# Fitting a helical minibinder to a molybdopterin converting factor subunit

The small subunit of molybdopterin converting factor from Actinomycetes poses a problem of mixed chemistry. Its binding site sets exposed aromatic and aliphatic side chains beside charged groups and a glycine-rich tail. A binder has to cover nonpolar surface while making up for the water it strips from polar atoms.

Target sequence: MSSPTTVTVRYWAAAKEAAGLAEEQVEAGTLADALAEARSRHGDRPRFEQVLGLCSVLIDGDPVGGRDPATVRLAEGARIELLPPFAGG

Starting binder, 92 residues: SELERIVNVLASFLEPDAKKFLRILYERYRGSPDFVEIMEMAYEQAQKPSPERIRYVLENFLLELAKNEIKKPDYSEESREVMRKVIKKYSQ

Here is the predicted structure of the unmutated complex.
Amino acid sequence: MSSPTTVTVRYWAAAKEAAGLAEEQVEAGTLADALAEARSRHGDRPRFEQVLGLCSVLIDGDPVGGRDPATVRLAEGARIELLPPFAGG
Amino acid sequence: SELERIVNVLASFLEPDAKKFLRILYERYRGSPDFVEIMEMAYEQAQKPSPERIRYVLENFLLELAKNEIKKPDYSEESREVMRKVIKKYSQ
Repeated sequence: MSSPTTVTVRYWAAAKEAAGLAEEQVEAGTLADALAEARSRHGDRPRFEQVLGLCSVLIDGDPVGGRDPATVRLAEGARIELLPPFAGG
Repeated sequence: SELERIVNVLASFLEPDAKKFLRILYERYRGSPDFVEIMEMAYEQAQKPSPERIRYVLENFLLELAKNEIKKPDYSEESREVMRKVIKKYSQ
């Protein structure tokens, strides 16, 4: 069995409020798997799915953009940043 | 203020176009709790890793914010030009 890929998911601003924490470690080989794990952990919280769907995603500072999350592979120790749009603007 | 001090520190890591954009965000969102939180989180990150890594992360962070802000109708043409420069410079 190969070593698991452990990554960090960070939630900023409204995403942090929706998730109930600022960051967590997740075992996932793709961005899609990481987001599915986040949904599994936090999806029963109010507005989590709505806020998550609005986030821009950065991995180790690189924007994911419009790429399909299922095709985005994660390296061990990758840091995923979830950036919701600003309210009030 | 505390927010202004934090924003000035973050700006010191940035190249000029990104610095100008951060100041545009500050002017628009300085009363927003979400903006304060994002700046505080970015400030915490600036205390830990190398300056080169912090600059890279902050500038790509600002790229994503610029992509959202440029769609809003309430900006001057000068501010939109700053956002276009940020997007052009950091989209690669």

All structures and binding effects here come from computational prediction, so they are plausible estimates and have not been measured. Each round makes one or more replacements in the parent, the best design so far, and only a variant that outranks it becomes the next parent.

## Helices 3 and 4 against the target's strands and loops

Round 1 makes M41F, and predicted affinity increases. Binder Met41 lies against target Arg10 and Trp12, and phenylalanine keeps the same partners. Its flat, rigid ring probably covers the tryptophan better than a flexible methionine does. Phe41 is carried forward.

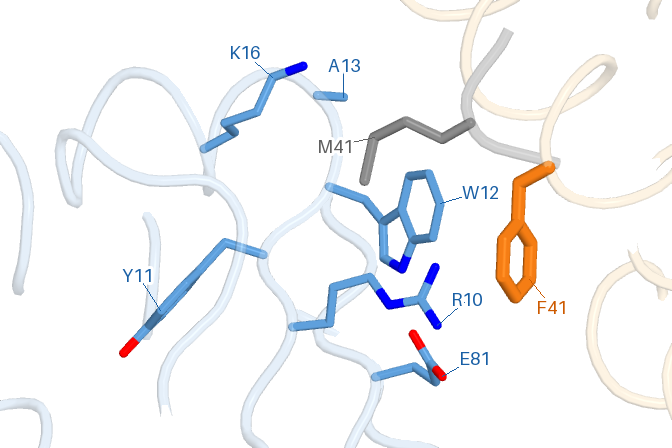
M41F is shown with the old side chain in gray, the new one in orange and target residues, including Arg10 and Trp12, in blue. Each close-up shows one of several predicted models, with close polar atoms joined by dashes; a bond that most other predictions lack is treated as absent in the text.

With Y56A in round 2, the binder is predicted to bind much more tightly. Its Tyr56 hydrogen-bonds to target Asp62, whereas alanine only grazes target Pro63. The pose shifts: binder Glu37 gains a hydrogen bond to the backbone of target Ala13 and binder Phe41 reaches target Leu58, while binder Glu64 loses its bond to target Ser56. The tyrosine ring may have been holding the binder out of a better overall fit, despite its own hydrogen bond. Ala56 joins the parent.

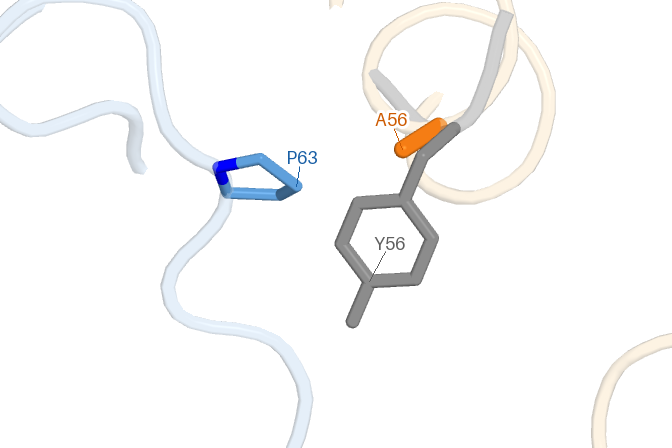
Y56A appears beside target Pro63, with the old binder laid onto the new pose.

Round 3 tries N60D+E64N, which is expected to help. Binder position 60 rests on target Pro63 before and after. Binder Glu64 merely brushes target Ser56, but the shorter, neutral asparagine hydrogen-bonds to both Ser56 and the backbone of target Leu54. An amide can donate as well as accept hydrogen bonds, which may suit this spot, although neither replacement is tested alone. Both are kept.

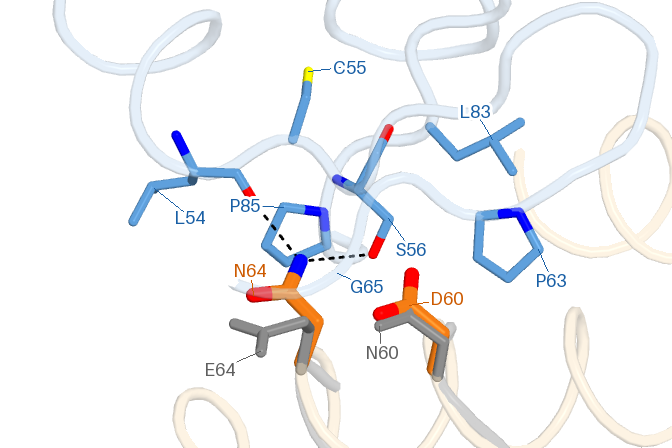
N60D+E64N is shown near target Leu54, Ser56 and Pro63.

## The target's tail and the surface around its Trp12

For R28L+F61L in round 4, predicted affinity is lower. Binder Arg28 lies against the target's terminal Gly89, while leucine there finds no lasting partner. Binder Phe61 covers target Leu83 and Phe86, whereas Leu61 only skims target Ser56 and Leu83. Either loss could contribute, and the parent stays.

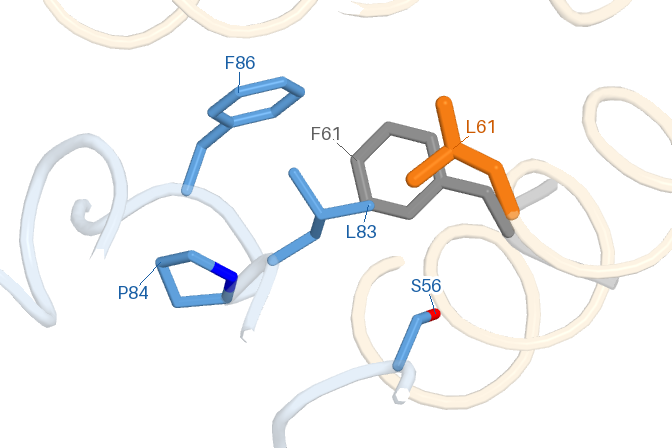
F61L is drawn among target Ser56, Leu83, Pro84 and Phe86.

Round 5 introduces F35Y+F41Q, and predicted affinity decreases sharply. Either ring at binder position 35 meets target Phe86. Binder Phe41, however, spans target Trp12, Leu58, Glu81 and Leu83, and glutamine retains only Trp12. Putting a polar amide on this largely nonpolar patch is the likelier cause, though the new tyrosine hydroxyl may share the blame.

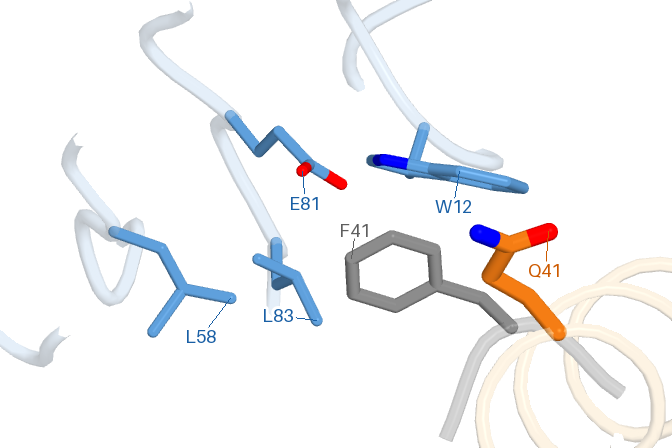
F41Q faces target Trp12, Leu58, Glu81 and Leu83.

The round 6 variant, R28M+E37Q, is predicted to bind more weakly. Binder Glu37 lies on target Trp12, hydrogen-bonds to the Ala13 backbone and forms a salt bridge with Lys16. Neutral glutamine keeps only a light touch on Trp12 and Lys16. Binder Met28 also lets go of target Gly89, so the cost could come from either site.

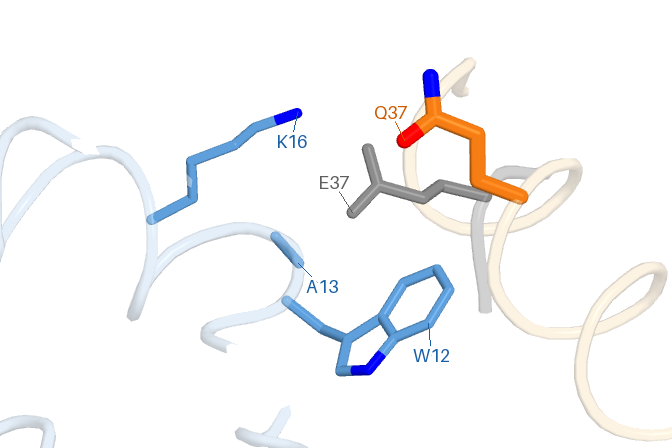
E37Q is shown with target Trp12, Ala13 and Lys16.

In round 7, D34F+D60N is expected to hurt. Binder Asp34 touches target Ala13, and phenylalanine extends that contact to Ala14 and Glu17. Binder position 60 stays on target Pro63, but nearby binder Asn64 loses its hydrogen bond to target Ser56. Broader contact is thus no guarantee of improvement, and the lost bond may be part of the reason.

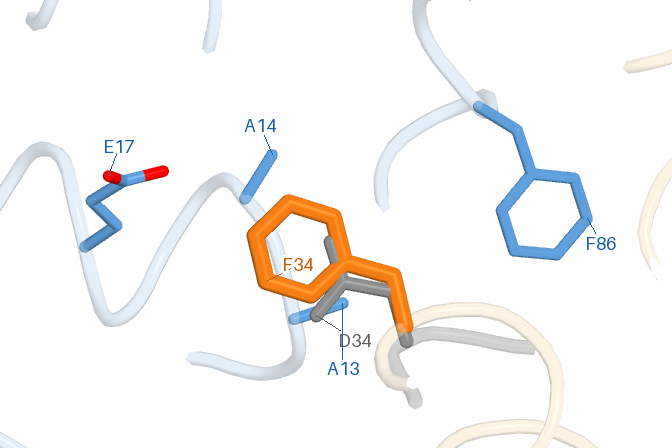
D34F appears with target Ala13, Ala14, Glu17 and Phe86.

Round 8 makes I38L, which is predicted to be harmless. Like isoleucine, binder Leu38 sits against target Trp12, Ala13 and Phe86. It adds target Leu83, while binder Phe61 loses touch with Phe86. The position seems to accept either aliphatic shape, and with nothing gained, the parent keeps Ile38.

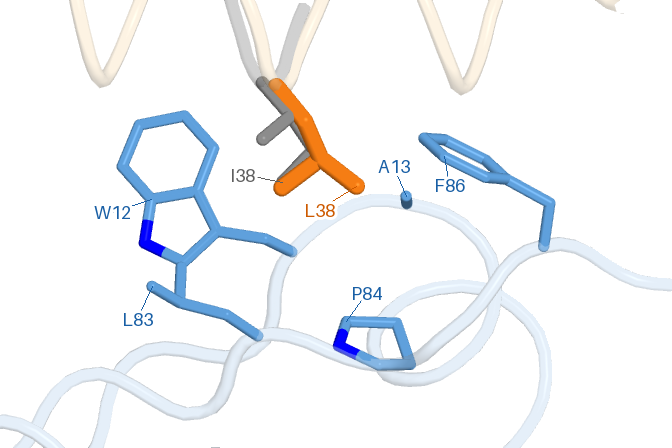
I38L is drawn among target Trp12, Ala13, Leu83 and Phe86.

With E37P+F41N in round 9, predicted affinity is far lower. Proline at binder position 37 gives up the salt bridge to target Lys16 and the bond to the Ala13 backbone, and it may distort helix 3. Binder Asn41 stays on target Trp12 and hydrogen-bonds to Glu81, but no longer reaches Leu58 or Leu83. The new bond apparently cannot repay the combined losses.

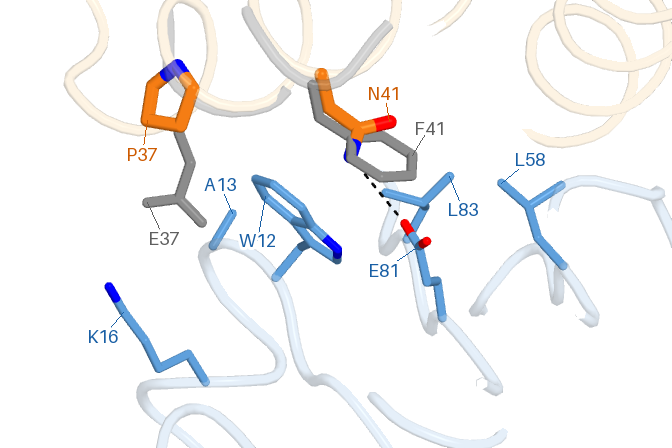
E37P+F41N is shown with target residues including Trp12, Lys16, Leu58 and Glu81.

Round 10 tests F61G, and predicted affinity is about unchanged. Binder position 61 loses its contacts with target Leu83 and Phe86, leaving a faint one with Ser56. Elsewhere, binder Val57 gains target Pro63, and binder Asn64 still touches Ser56 but without a hydrogen bond. The contacts do not explain why a whole ring is dispensable. The parent retains Phe61.

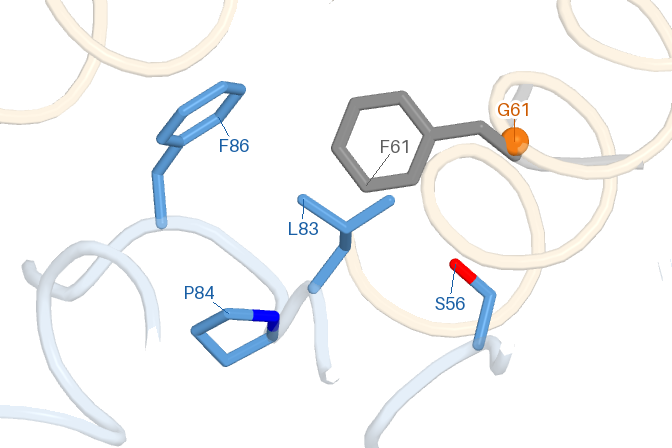
F61G appears beside target Ser56, Leu83, Pro84 and Phe86.

In round 11, D34V+E37Y is predicted to be very harmful. The variant cannot be placed reliably on the target, so it has no new contacts to interpret. In the parent, both binder positions meet target Ala13, and Glu37 also pairs with target Lys16. Losing that glutamate is a plausible cause, in line with rounds 6 and 9, but its effect is not isolated.

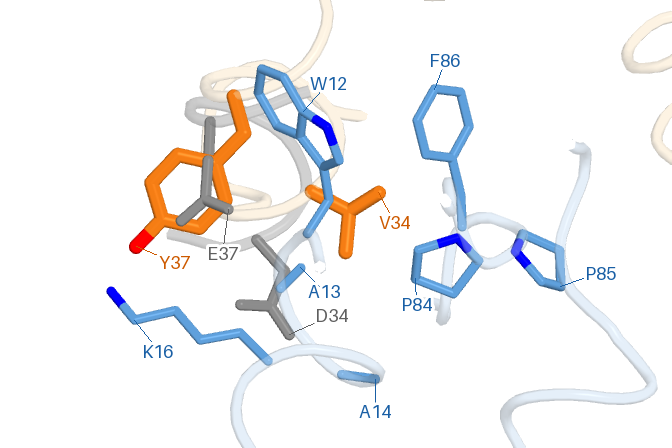
D34V+E37Y is drawn with target residues including Trp12, Ala13, Lys16 and Phe86.

## The backbone leading into the target's tail

Round 12 brings A42L+F61Y, and predicted affinity is higher. Binder Tyr61 preserves the ring contacts with target Leu83 and Phe86 and adds a hydrogen bond to the Pro84 backbone, presumably through its hydroxyl. Neither alanine nor leucine at binder position 42 engages the target consistently. The new bond is an attractive explanation, but Leu42 could contribute by packing within the binder. Both replacements enter the parent.

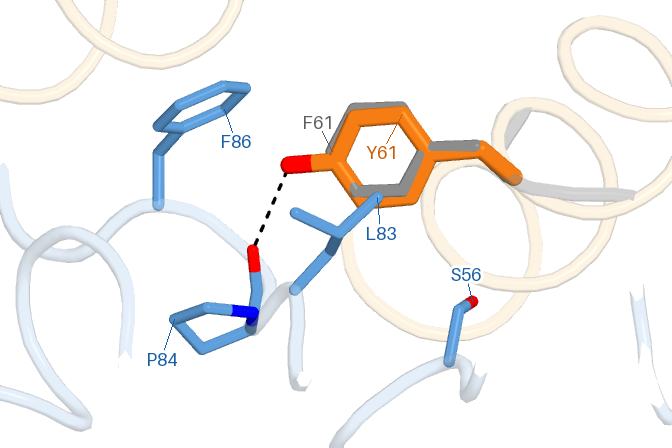
F61Y is shown beside target Leu83, Pro84 and Phe86.

## Helix 3 beside target Ala13

For D34I+I38L in round 13, predicted affinity decreases. Binder Ile34 removes a negative charge near target Glu17 and touches target Phe86 as well as Ala13. Meanwhile, binder position 38 loses target Trp12, and binder Tyr61 loses Phe86. Since I38L alone is neutral in an earlier parent, the cost may lie with isoleucine at 34 or with the combination of side chains.

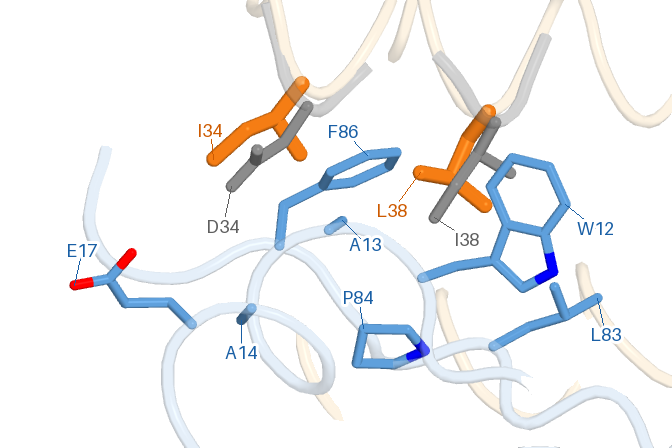
D34I+I38L appears with target Trp12, Ala13, Glu17 and Phe86.

Round 14 makes D34L, with no clear change in predicted affinity. Binder Leu34 keeps target Ala13 and lies against Glu17, where aspartate brings like charges together. That repulsion therefore seems to cost little, perhaps because water screens it. Asp34 remains.

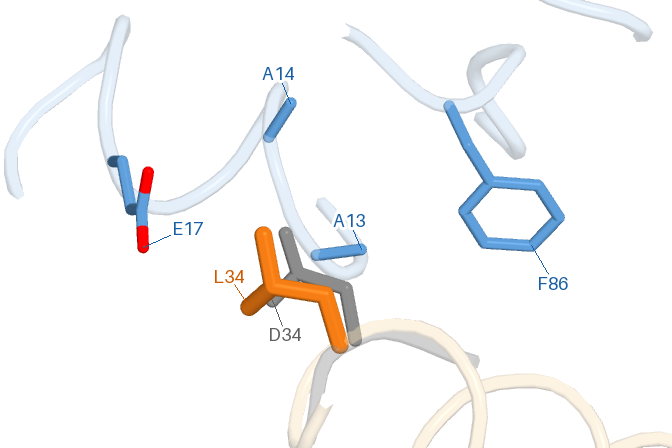
D34L is drawn near target Ala13, Ala14 and Glu17.

## The target's acidic loop and terminal residues

In round 15, A56R is expected neither to help nor to hurt. Binder Arg56 trades alanine's glancing contact with target Pro63 for a salt bridge to Asp62. An exposed ion pair may only just repay the water and mobility it gives up. Arginine's tolerance here also suggests that tyrosine's drawback is its rigid shape more than its size. Ala56 stays.

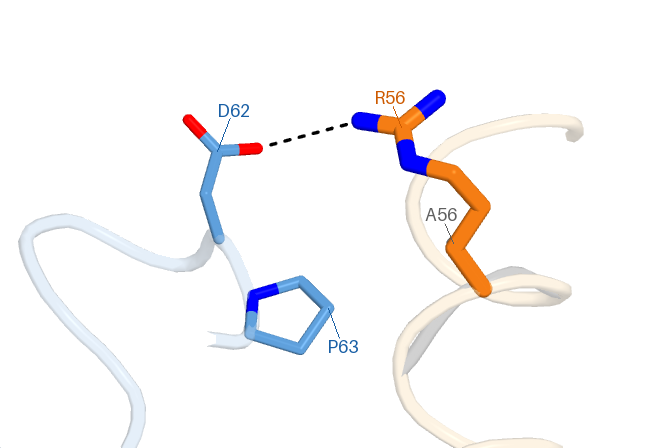
A56R faces target Asp62 and Pro63.

The round 16 variant, Y29F+A56G, is predicted to bind about as tightly as the parent. Binder Phe29 still lies along target Phe86, Gly88 and Gly89, without tyrosine's hydrogen bond to the Gly88 backbone. Binder Gly56 grazes target Pro63 as alanine does, and binder Arg53 gains a bond to the backbone of target Asp60. The hydroxyl appears dispensable, unless that gain masks its loss. Neither replacement is kept.

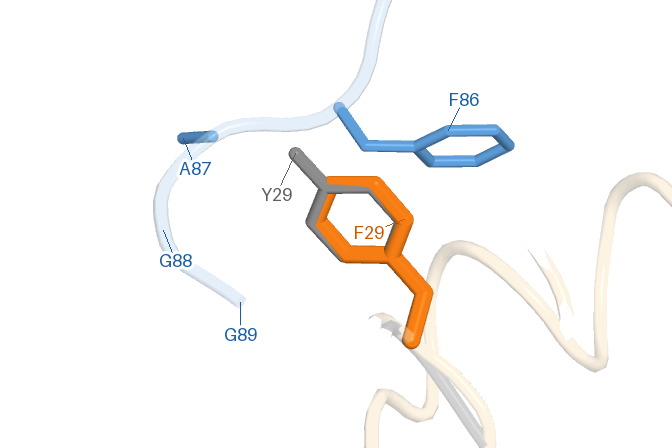
Y29F is shown along target Phe86, Ala87, Gly88 and Gly89.

Round 17 tries M39L, and predicted affinity holds roughly level. Binder Met39 only just reaches target Phe86, and leucine makes no consistent contact. Binder Tyr29 also loses its bond to target Gly88, again suggesting that this bond adds little. The parent is unchanged.

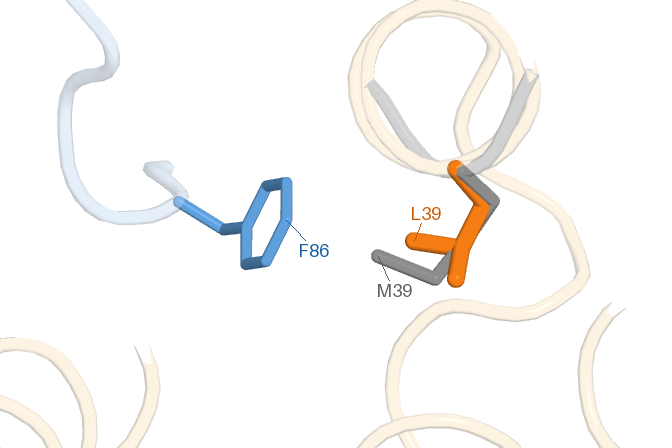
M39L appears with target Phe86.

## The whole interface

The best design is the round 12 variant, carrying M41F+A42L+Y56A+N60D+F61Y+E64N. It is predicted to bind much more tightly than the start, and its interface is modelled with confidence.

Final sequence: SELERIVNVLASFLEPDAKKFLRILYERYRGSPDFVEIMEFLYEQAQKPSPERIRAVLEDYLLNLAKNEIKKPDYSEESREVMRKVIKKYSQ

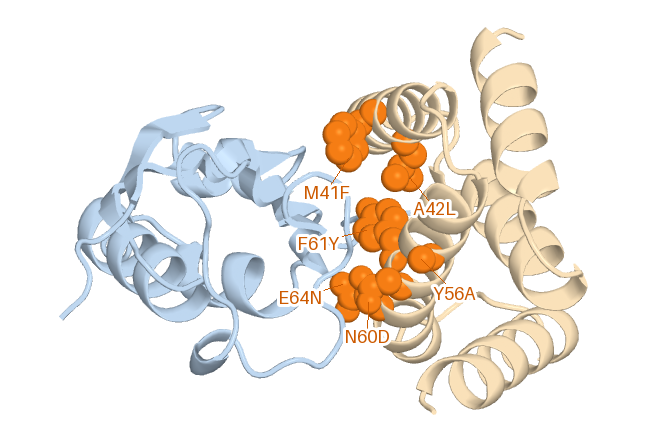
The final complex shows the target in pale blue and the binder in pale orange, with side chains that differ from the start as orange spheres.

The predictions favor a nonpolar center, with binder Phe41 across target Trp12, Leu58 and Leu83, an aliphatic residue at binder position 38, and rings at 29 and 35 against target Phe86. Around it, they favor polar groups that reach the target's backbone: binder Glu37 at Ala13, with a salt bridge to Lys16; binder Asn64 at Leu54, with a further bond to Ser56; and binder Tyr61 at Pro84. The support for Asn64 comes together with binder Asp60, and that for Tyr61 with binder Leu42, while even glycine is tolerated at 61.

The predictions disfavor tyrosine at binder position 56, where small or flexible residues do better. They also disfavor variants that put a polar amide at 41 or replace binder Glu37 or Arg28, although that evidence comes entirely from paired replacements. Added hydrophobic bulk at binder position 34 and a salt bridge from 56 bring no predicted gain.